# Fitting a helical minibinder to a DUF4440 surface

How does a helix grip a surface that mixes bulky hydrophobic side chains, acidic groups and glycine-rich stretches offering little but backbone? That is the problem posed by this site on a DUF4440 domain-containing protein from Hyphomicrobiales. Every structure here, and every verdict on whether a change helps, hurts or preserves binding, is computed rather than measured.

Target: MCKSLRMVLAAMLIACASASVTSAQTVTEVDQRLDELFGAHKQYRAFLEQLQKAIAADDRQAVAAMVDYPFETRIGGKKVRIRDKKRFVADYGKIITRKIKDAVAKQRYEDLFANWQGVMIGDGEIWFSGIGGNDTVKIIAVNN

Starting minibinder, 63 residues: QEFTESEIEYRRQMLLDMLEEVNEAYGLSEEDLAELREAVSRVKNMEASNEVRQRVRKLVAAQ

This is the structural model for those sequences.
């Protein structure tokens, strides 16, 4: 059972998997949670669908366009700061690993976890969040 | 698009609750916390709200 704020924030990238005795969520419950947190849900649902399509196609440019720069990630176990789309595309396979692709491919909308930081895919492999007005949603973390 | 008055109150309180949680977890400096609380006090739309969340997220990530 995840109780502490440190666990939540230290796992900005990892949800507290046992925080809830709740069973599986419905699509409506996820819609409502996202509305409560962010004032919208359609943009997040669309973002998940677009991300799944882009990754399945290995469309490096499309995925790169979905990222908020700069961000830190790991390449070969070392922290690396990815400053822009060029770097992201150049290192695509090292950033968007098989682990990331599998997590994105199997993610169902009704299984999404969300908190004040954003929306989590899988066990925290990807986080995405609104970063401005007019429904701008971007990837904010990649935990490969 | 600006929030209504009741939505402003709700959104600012949600952000203040977030700041308290972040401070307990990471021990933000008094200067950072004061600046963030002031930024929350100016939130009037979702863009400003998202900017506060993004600022906090990046501050935490830099630690």
């Amino acid at each position: 059972m995840c109780k502490s704020l440190r666990m939540v924030l230290a796992a900005m990238l990892i949800a507290c998997a046992s925080a809830s005795v709740t069973s599986a969520q419905t699509v409506t419950e996820v819609d409502q949670r996202l509305d409560e947190l962010f004032g919208a849900h359609k943009q997040y649902r669309a973002f998940l669908e677009q991300l799944q399509k882009a990754i399945a196609a290995d469309d490096r440019q499309a995925v790169a366009a979905m990222v908020d720069y700069p961000f830190e990630t790991r390449i070969g176990g070392k922290k690396v700061r990815i400053r822009d789309k060029k770097r992201f595309v150049a290192d695509y396979g090292k950033i968007i690993t098989r682990k990331i692709k599998d997590a994105v491919a199997k993610q169902r909308y009704e299984d999404l976890f969300a908190n004040w930081q954003g929306v989590m895919i899988g066990d925290g492999e990807i986080w995405f969040s609104g970063i401005g007005g007019n429904d701008t949603v971007k990837i904010i973390a990649v935990n490969n | 698009q600006e929030f209504t008055e009741s939505e402003i109150e709700y959104r600012r309180q949600m952000l203040l609750d977030m700041l308290e949680e972040v401070n307990e977890a990471y021990g933000l400096s008094e200067e950072d916390l004061a600046e963030l609380r002031e930024a929350v006090s100016r939130v009037k739309n979702m863009e400003a709200s998202n900017e506060v969340r993004q600022r906090v997220r990046k501050l935490v990530a830099a630690q």

At the start, the binder's helix 1 meets target E36, L37 and W116. Helix 3 lies across target F38, D68, W116, I140 and the stretch from S129 to G133. Each trial modifies the current lead, which is replaced only when a variant is predicted to bind better.

## Helix 3 and the target's strands

Q: Is the Y26->M + R53->E variant a stronger binder?

A: No, it is predicted to be weaker. Binder Y26 has no steady contact to lose, but R53 rests against target F38 and hydrogen-bonds to S129 and the W116 backbone. Glutamate cannot donate those bonds, a plausible cause, though the changes come together and the variant cannot be placed reliably.

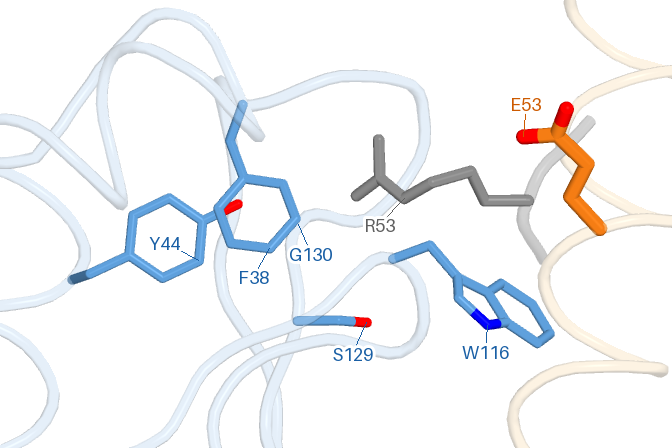
R53->E beside target F38, W116 and S129, with the old side chain gray, the new one orange and target residues blue. Only one of the repeated predictions is pictured each time, with dashes for its possible hydrogen bonds; only those that persist from model to model count as bonds in the text.

Q: True or false: relative to the current lead, K58->M would favor binding.

A: False; predicted binding is about the same. Neither side chain steadily touches the target. The binder shifts and its R57 gains a hydrogen bond to the target's Q117 backbone, without evident benefit.

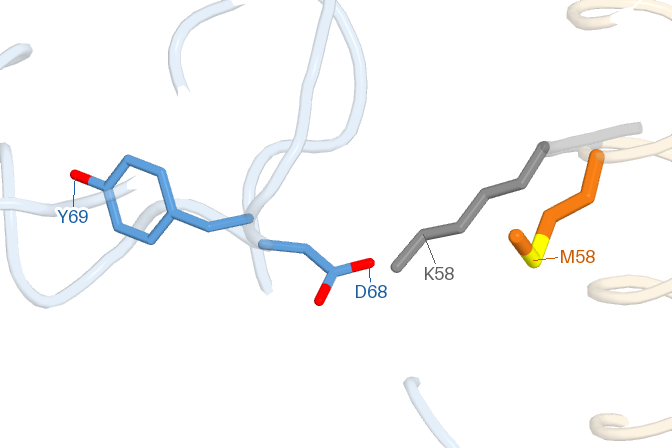
K58->M with target D68 and Y69.

Q: So if I introduce N50->K + R53->W, does binding go down?

A: Yes, modelled binding drops. Binder N50 fits against target G130 and I131 and hydrogen-bonds to the G132 backbone. Long lysine and bulky tryptophan may fit this polar patch poorly, but no dependable pose emerges to show how.

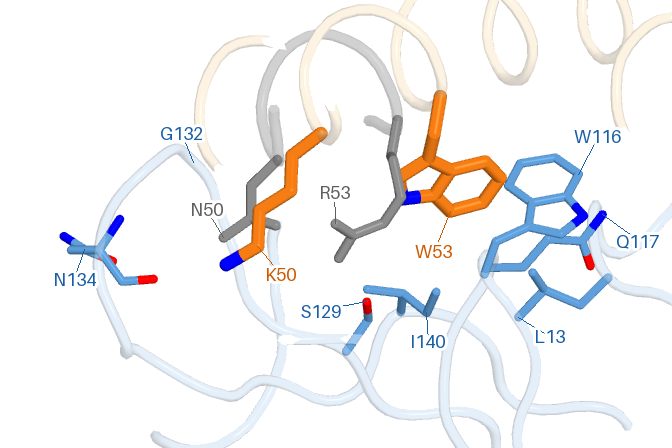
N50->K + R53->W with target W116, S129 and G132.

## Helix 1 and the target's helix

Q: Briefly: M14->E and binding?

A: Little predicted effect. Methionine leans on target L37, whereas glutamate only grazes it, suggesting that this hydrophobic contact contributes little.

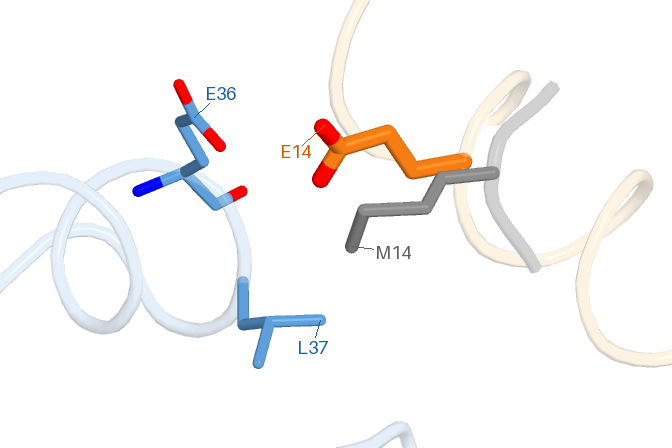
M14->E with target E36 and L37.

Q: Might Y10->F make this a weaker binder?

A: Not weaker, just about equivalent in the prediction. Either ring merely brushes target E36, so the hydroxyl seems dispensable in this design. The bond from binder R57 to the target's Q117 backbone appears again, still without a clear gain.

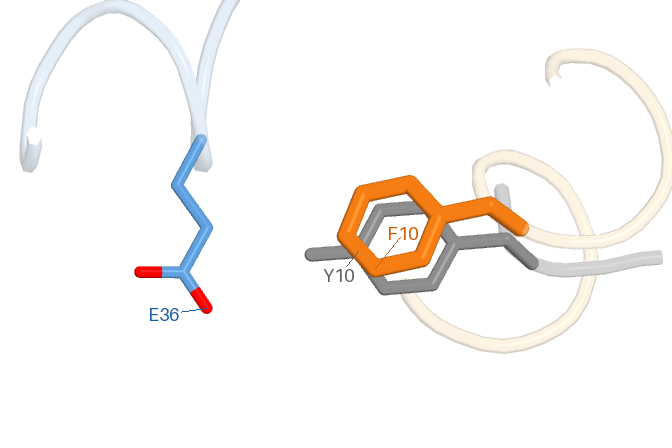
Y10->F with target E36.

## Across helices 1 and 3

Q: True or false: R11->K + R57->E makes the binder weaker.

A: True, it is predicted to become far weaker. Binder R11 hydrogen-bonds to the target's E36 backbone, and R57 lies against target I140. Lysine keeps the charge with less reach, while glutamate shortens the side chain and reverses its charge. Either could matter, and the variant's placement is uncertain.

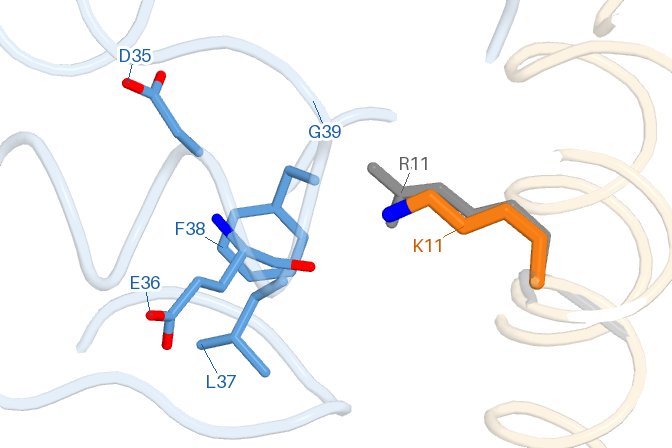
R11->K laid onto the earlier design's pose, with target D35 through G39.

Q: Is the R11->F + V22->M + R53->L variant a stronger binder?

A: No, it is computed to be weaker, with no trustworthy pose. Both arginines give way to side chains that cannot donate hydrogen bonds, and the valine against target W116 becomes longer. Added hydrophobicity apparently fails to compensate, though no single change can be blamed.

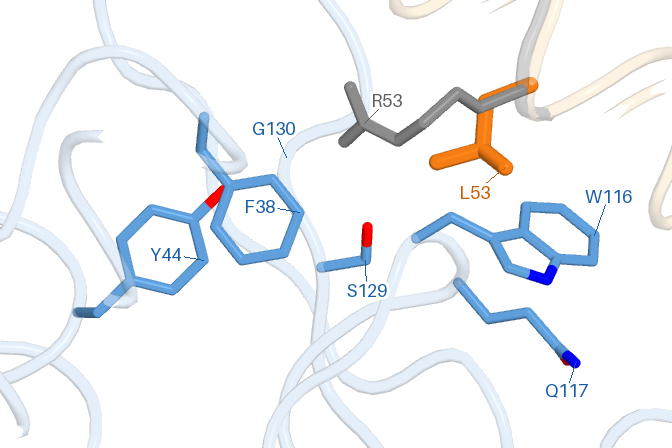
R53->L laid onto the earlier design's pose, with target F38, W116 and S129.

Q: True or false: E21->V + E47->D + R53->E would favor binding.

A: False; it is expected to disfavor binding. Binder E21 has no lasting contact, and E47 lies along target G132 and G133. The variant has no reliable pose, but it shares R53->E with the first trial, adding to the suspicion that the arginine matters. The starting design remains the current lead.

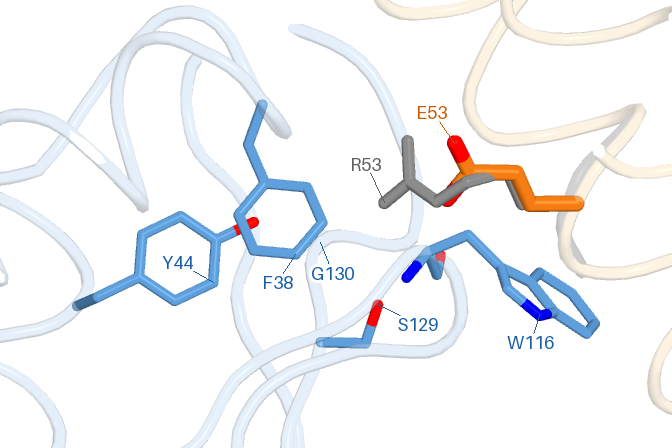
R53->E laid onto the earlier design's pose, with target F38, W116 and S129.

## Around target D35 to G39

Q: So if I introduce R11->Y, does binding go down?

A: No, predicted binding goes up, and this becomes the current lead. Arginine bonds to the backbone of target E36, whereas tyrosine bonds to the backbone of both D35 and G39. Binder Y10 takes over the E36 backbone. The gain plausibly comes from this wider hold on the end of the target's helix.

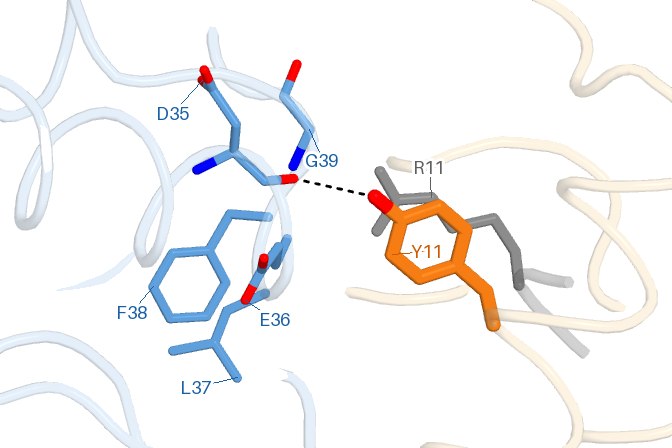
R11->Y with target D35 through G39.

Q: Briefly: E9->A + M14->L and binding?

A: The pair improves it in the model, and both changes are kept. Position 9 has no steady contact either way, and leucine rests on target L37 as methionine does. The pose shifts, but the contacts do not explain the gain or say which change supplies it.

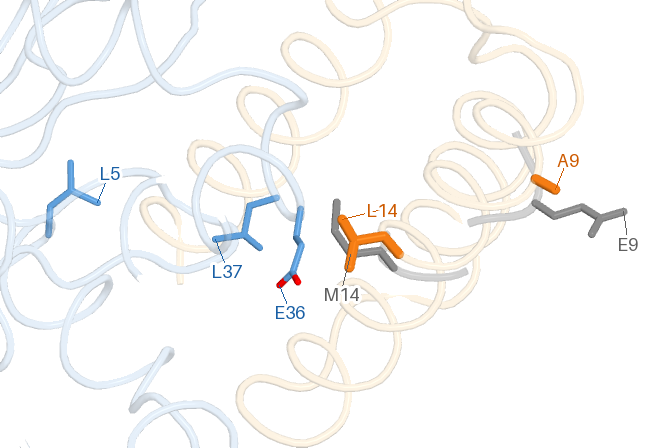
E9->A + M14->L with target L5, E36 and L37.

## The target's strands, helix and adjoining loops

Q: Might N50->V + R53->Y make this a weaker binder?

A: Yes, a far weaker one by prediction, with no convincing pose. Valine cannot keep asparagine's bond to the target's G132 backbone. Rigid tyrosine is unlikely to mimic an arginine that touches target F38 and W116 while bonding to S129 and the W116 backbone. Both losses may contribute.

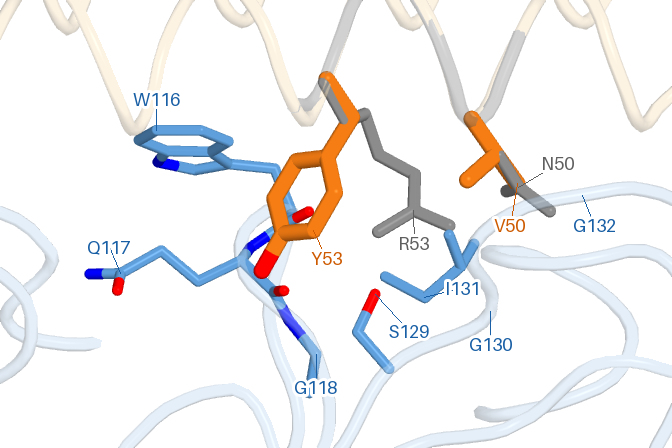
N50->V + R53->Y laid onto the earlier design's pose, with target W116, S129 and G132.

Q: True or false: Y11->F + D17->E + A39->R makes the binder weaker.

A: True, computed binding falls sharply. Binder D17 and A39 make no steady target contact, while phenylalanine lacks the hydroxyl available for bonding to target D35 and G39. That loss is a candidate, but with three changes and an uncertain pose, we cannot call the hydroxyl essential.

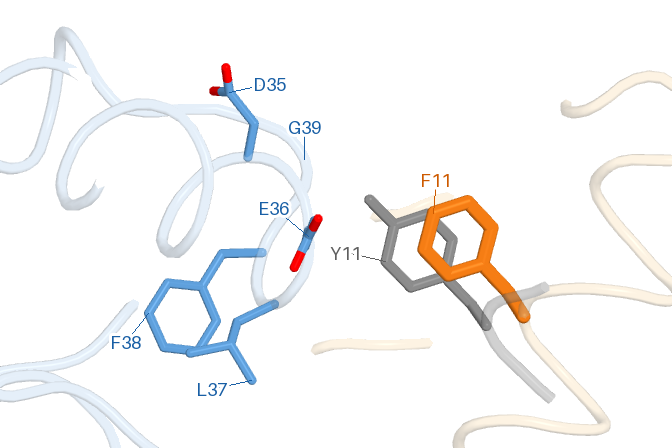
Y11->F with target D35 through G39.

Q: Is the N50->F + R53->Q variant a stronger binder?

A: No, it is predicted to be much weaker and finds no clear pose. Phenylalanine cannot hydrogen-bond to target G132. Glutamine can donate bonds but is shorter than arginine and neutral, so it may fail to bridge target W116 and S129.

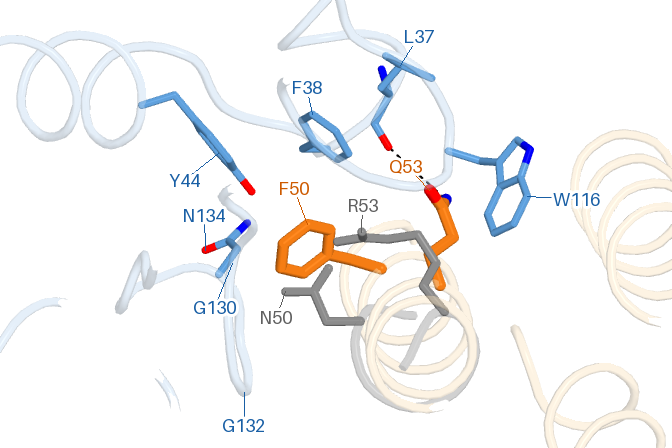
N50->F + R53->Q with target F38, W116, G130 and G132.

Q: True or false: relative to the current lead, Y11->W + V52->I + A62->G would favor binding.

A: True, in the prediction, and all three changes carry forward. Tryptophan trades tyrosine's hydrogen bonds for packing across target L37, F38 and G39. Binder L14 loses target L37, while R53 gives up its bond to target S129 and gains one to the L37 backbone. Positions 52 and 62 have no steady contact before or after, so the broad indole ring is the likeliest contributor, though it is not tested alone.

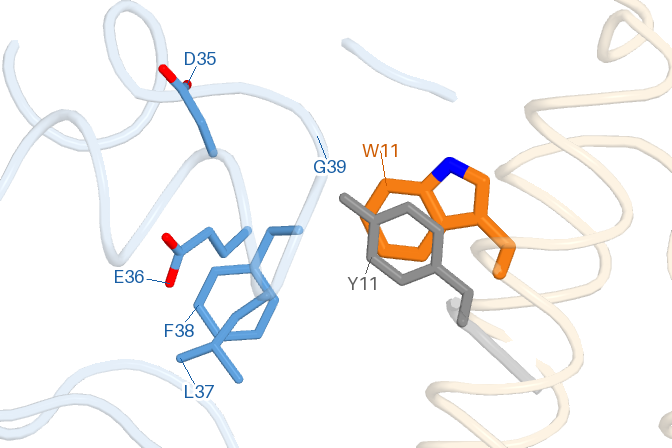
Y11->W with target L37, F38 and G39.

## The target loop from I131 to N134

Q: So if I introduce N50->Y, does binding go down?

A: Yes, modelled binding drops steeply, and no reliable pose remains. Here position 50 is isolated. Compact asparagine sits against target G130 and bonds to the G132 backbone, a close fit that tyrosine probably cannot reproduce despite its hydroxyl.

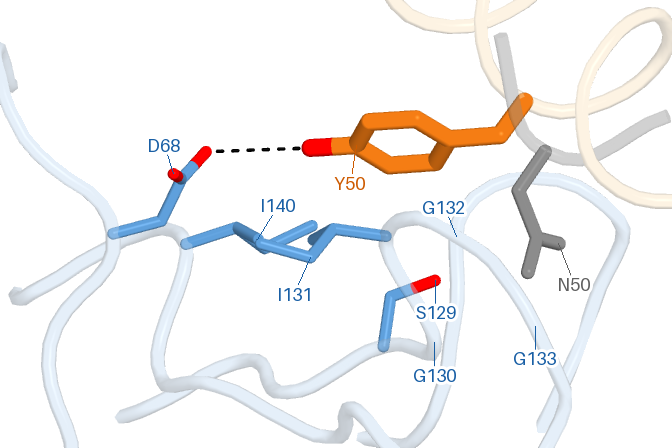
N50->Y with target G130, I131 and G132.

Q: Briefly: Q1->L and binding?

A: It impairs predicted binding severely. Both glutamine and leucine at the binder's tip only skim target N134, so the contacts leave this result unexplained.

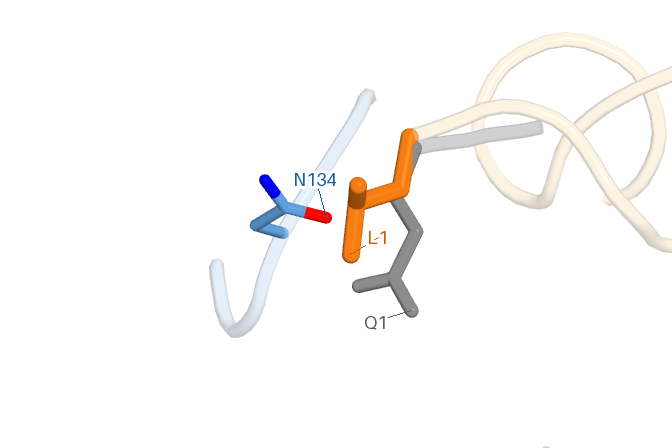
Q1->L with target N134.

## Around target W116 and D68

Q: Might E24->R + Y26->I + V56->K make this a weaker binder?

A: Yes, it is expected to be far weaker. Binder E24 hardly reaches target R6, and Y26 has no steady partner, but V56 sits against target W116. A long, charged lysine may disrupt that hydrophobic contact, although the pose is uncertain and the other changes could contribute.

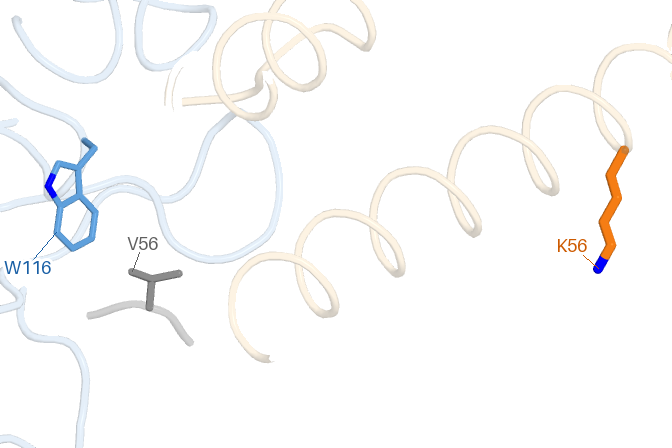
V56->K laid onto the earlier design's pose, with target W116.

Q: True or false: Q54->D makes the binder weaker.

A: False; predicted binding barely shifts, and the change is not kept. Glutamine hydrogen-bonds to target D68 and touches I131, whereas aspartate puts a like charge near D68. Binder R53 also loses its bond to the target's L37 backbone. The contacts do not explain why this is tolerated.

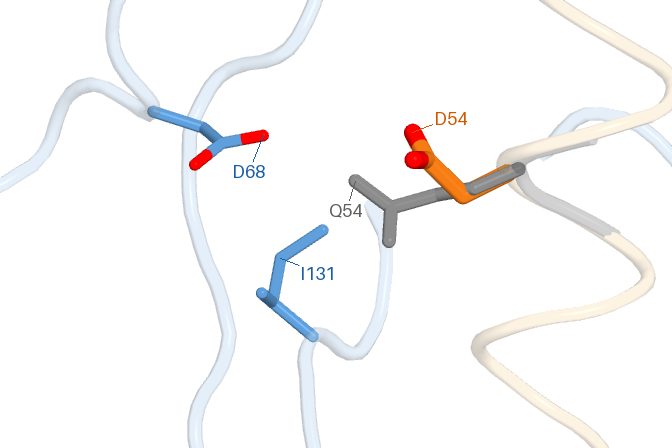
Q54->D with target D68 and I131.

## The whole interface

The best design carries E9->A + R11->W + M14->L + V52->I + A62->G. It is predicted to bind far better than the start, with a confidently modelled interface.

Final sequence: QEFTESEIAYWRQLLLDMLEEVNEAYGLSEEDLAELREAVSRVKNMEASNEIRQRVRKLVAGQ

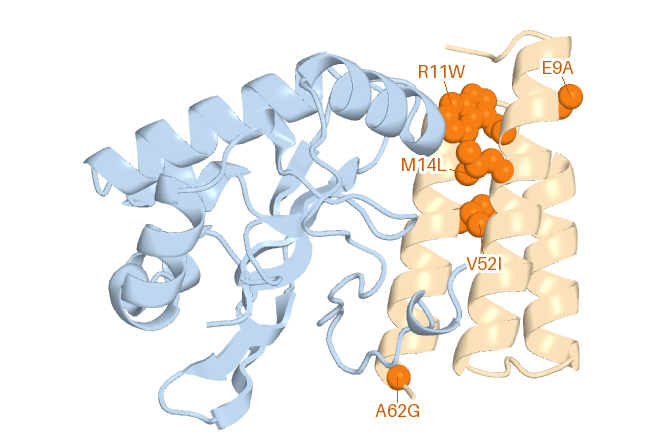
The final complex, with the target pale blue, the binder pale orange and side chains that differ from the start as orange spheres.

What does this target want from a binder? On helix 1, the predictions favor an aromatic residue at position 11 that engages the end of the target's helix, either tyrosine through hydrogen bonds or tryptophan through broad packing. Beside it, binder Y10 bonds to the target's E36 backbone. The best design also keeps hydrophobic M18, V22 and V56 around target W116.

On helix 3, the predictions favor a small amide at position 50, where asparagine meets the backbone of the target's glycine-rich stretch. They also favor arginines at 53 and 57, whose long side chains both pack and donate hydrogen bonds: R53 at target L37, F38 and W116, and R57 at target W116, Q117, S129 and I140. The case for these arginines and V56 rests on combined changes.

Binder positions 14, 54 and 58 tolerate the substitutions tried. The predictions argue against a bulky ring at 50, leucine at 1 and, more tentatively, a charge at 56 or the loss of either helix 3 arginine at the interface.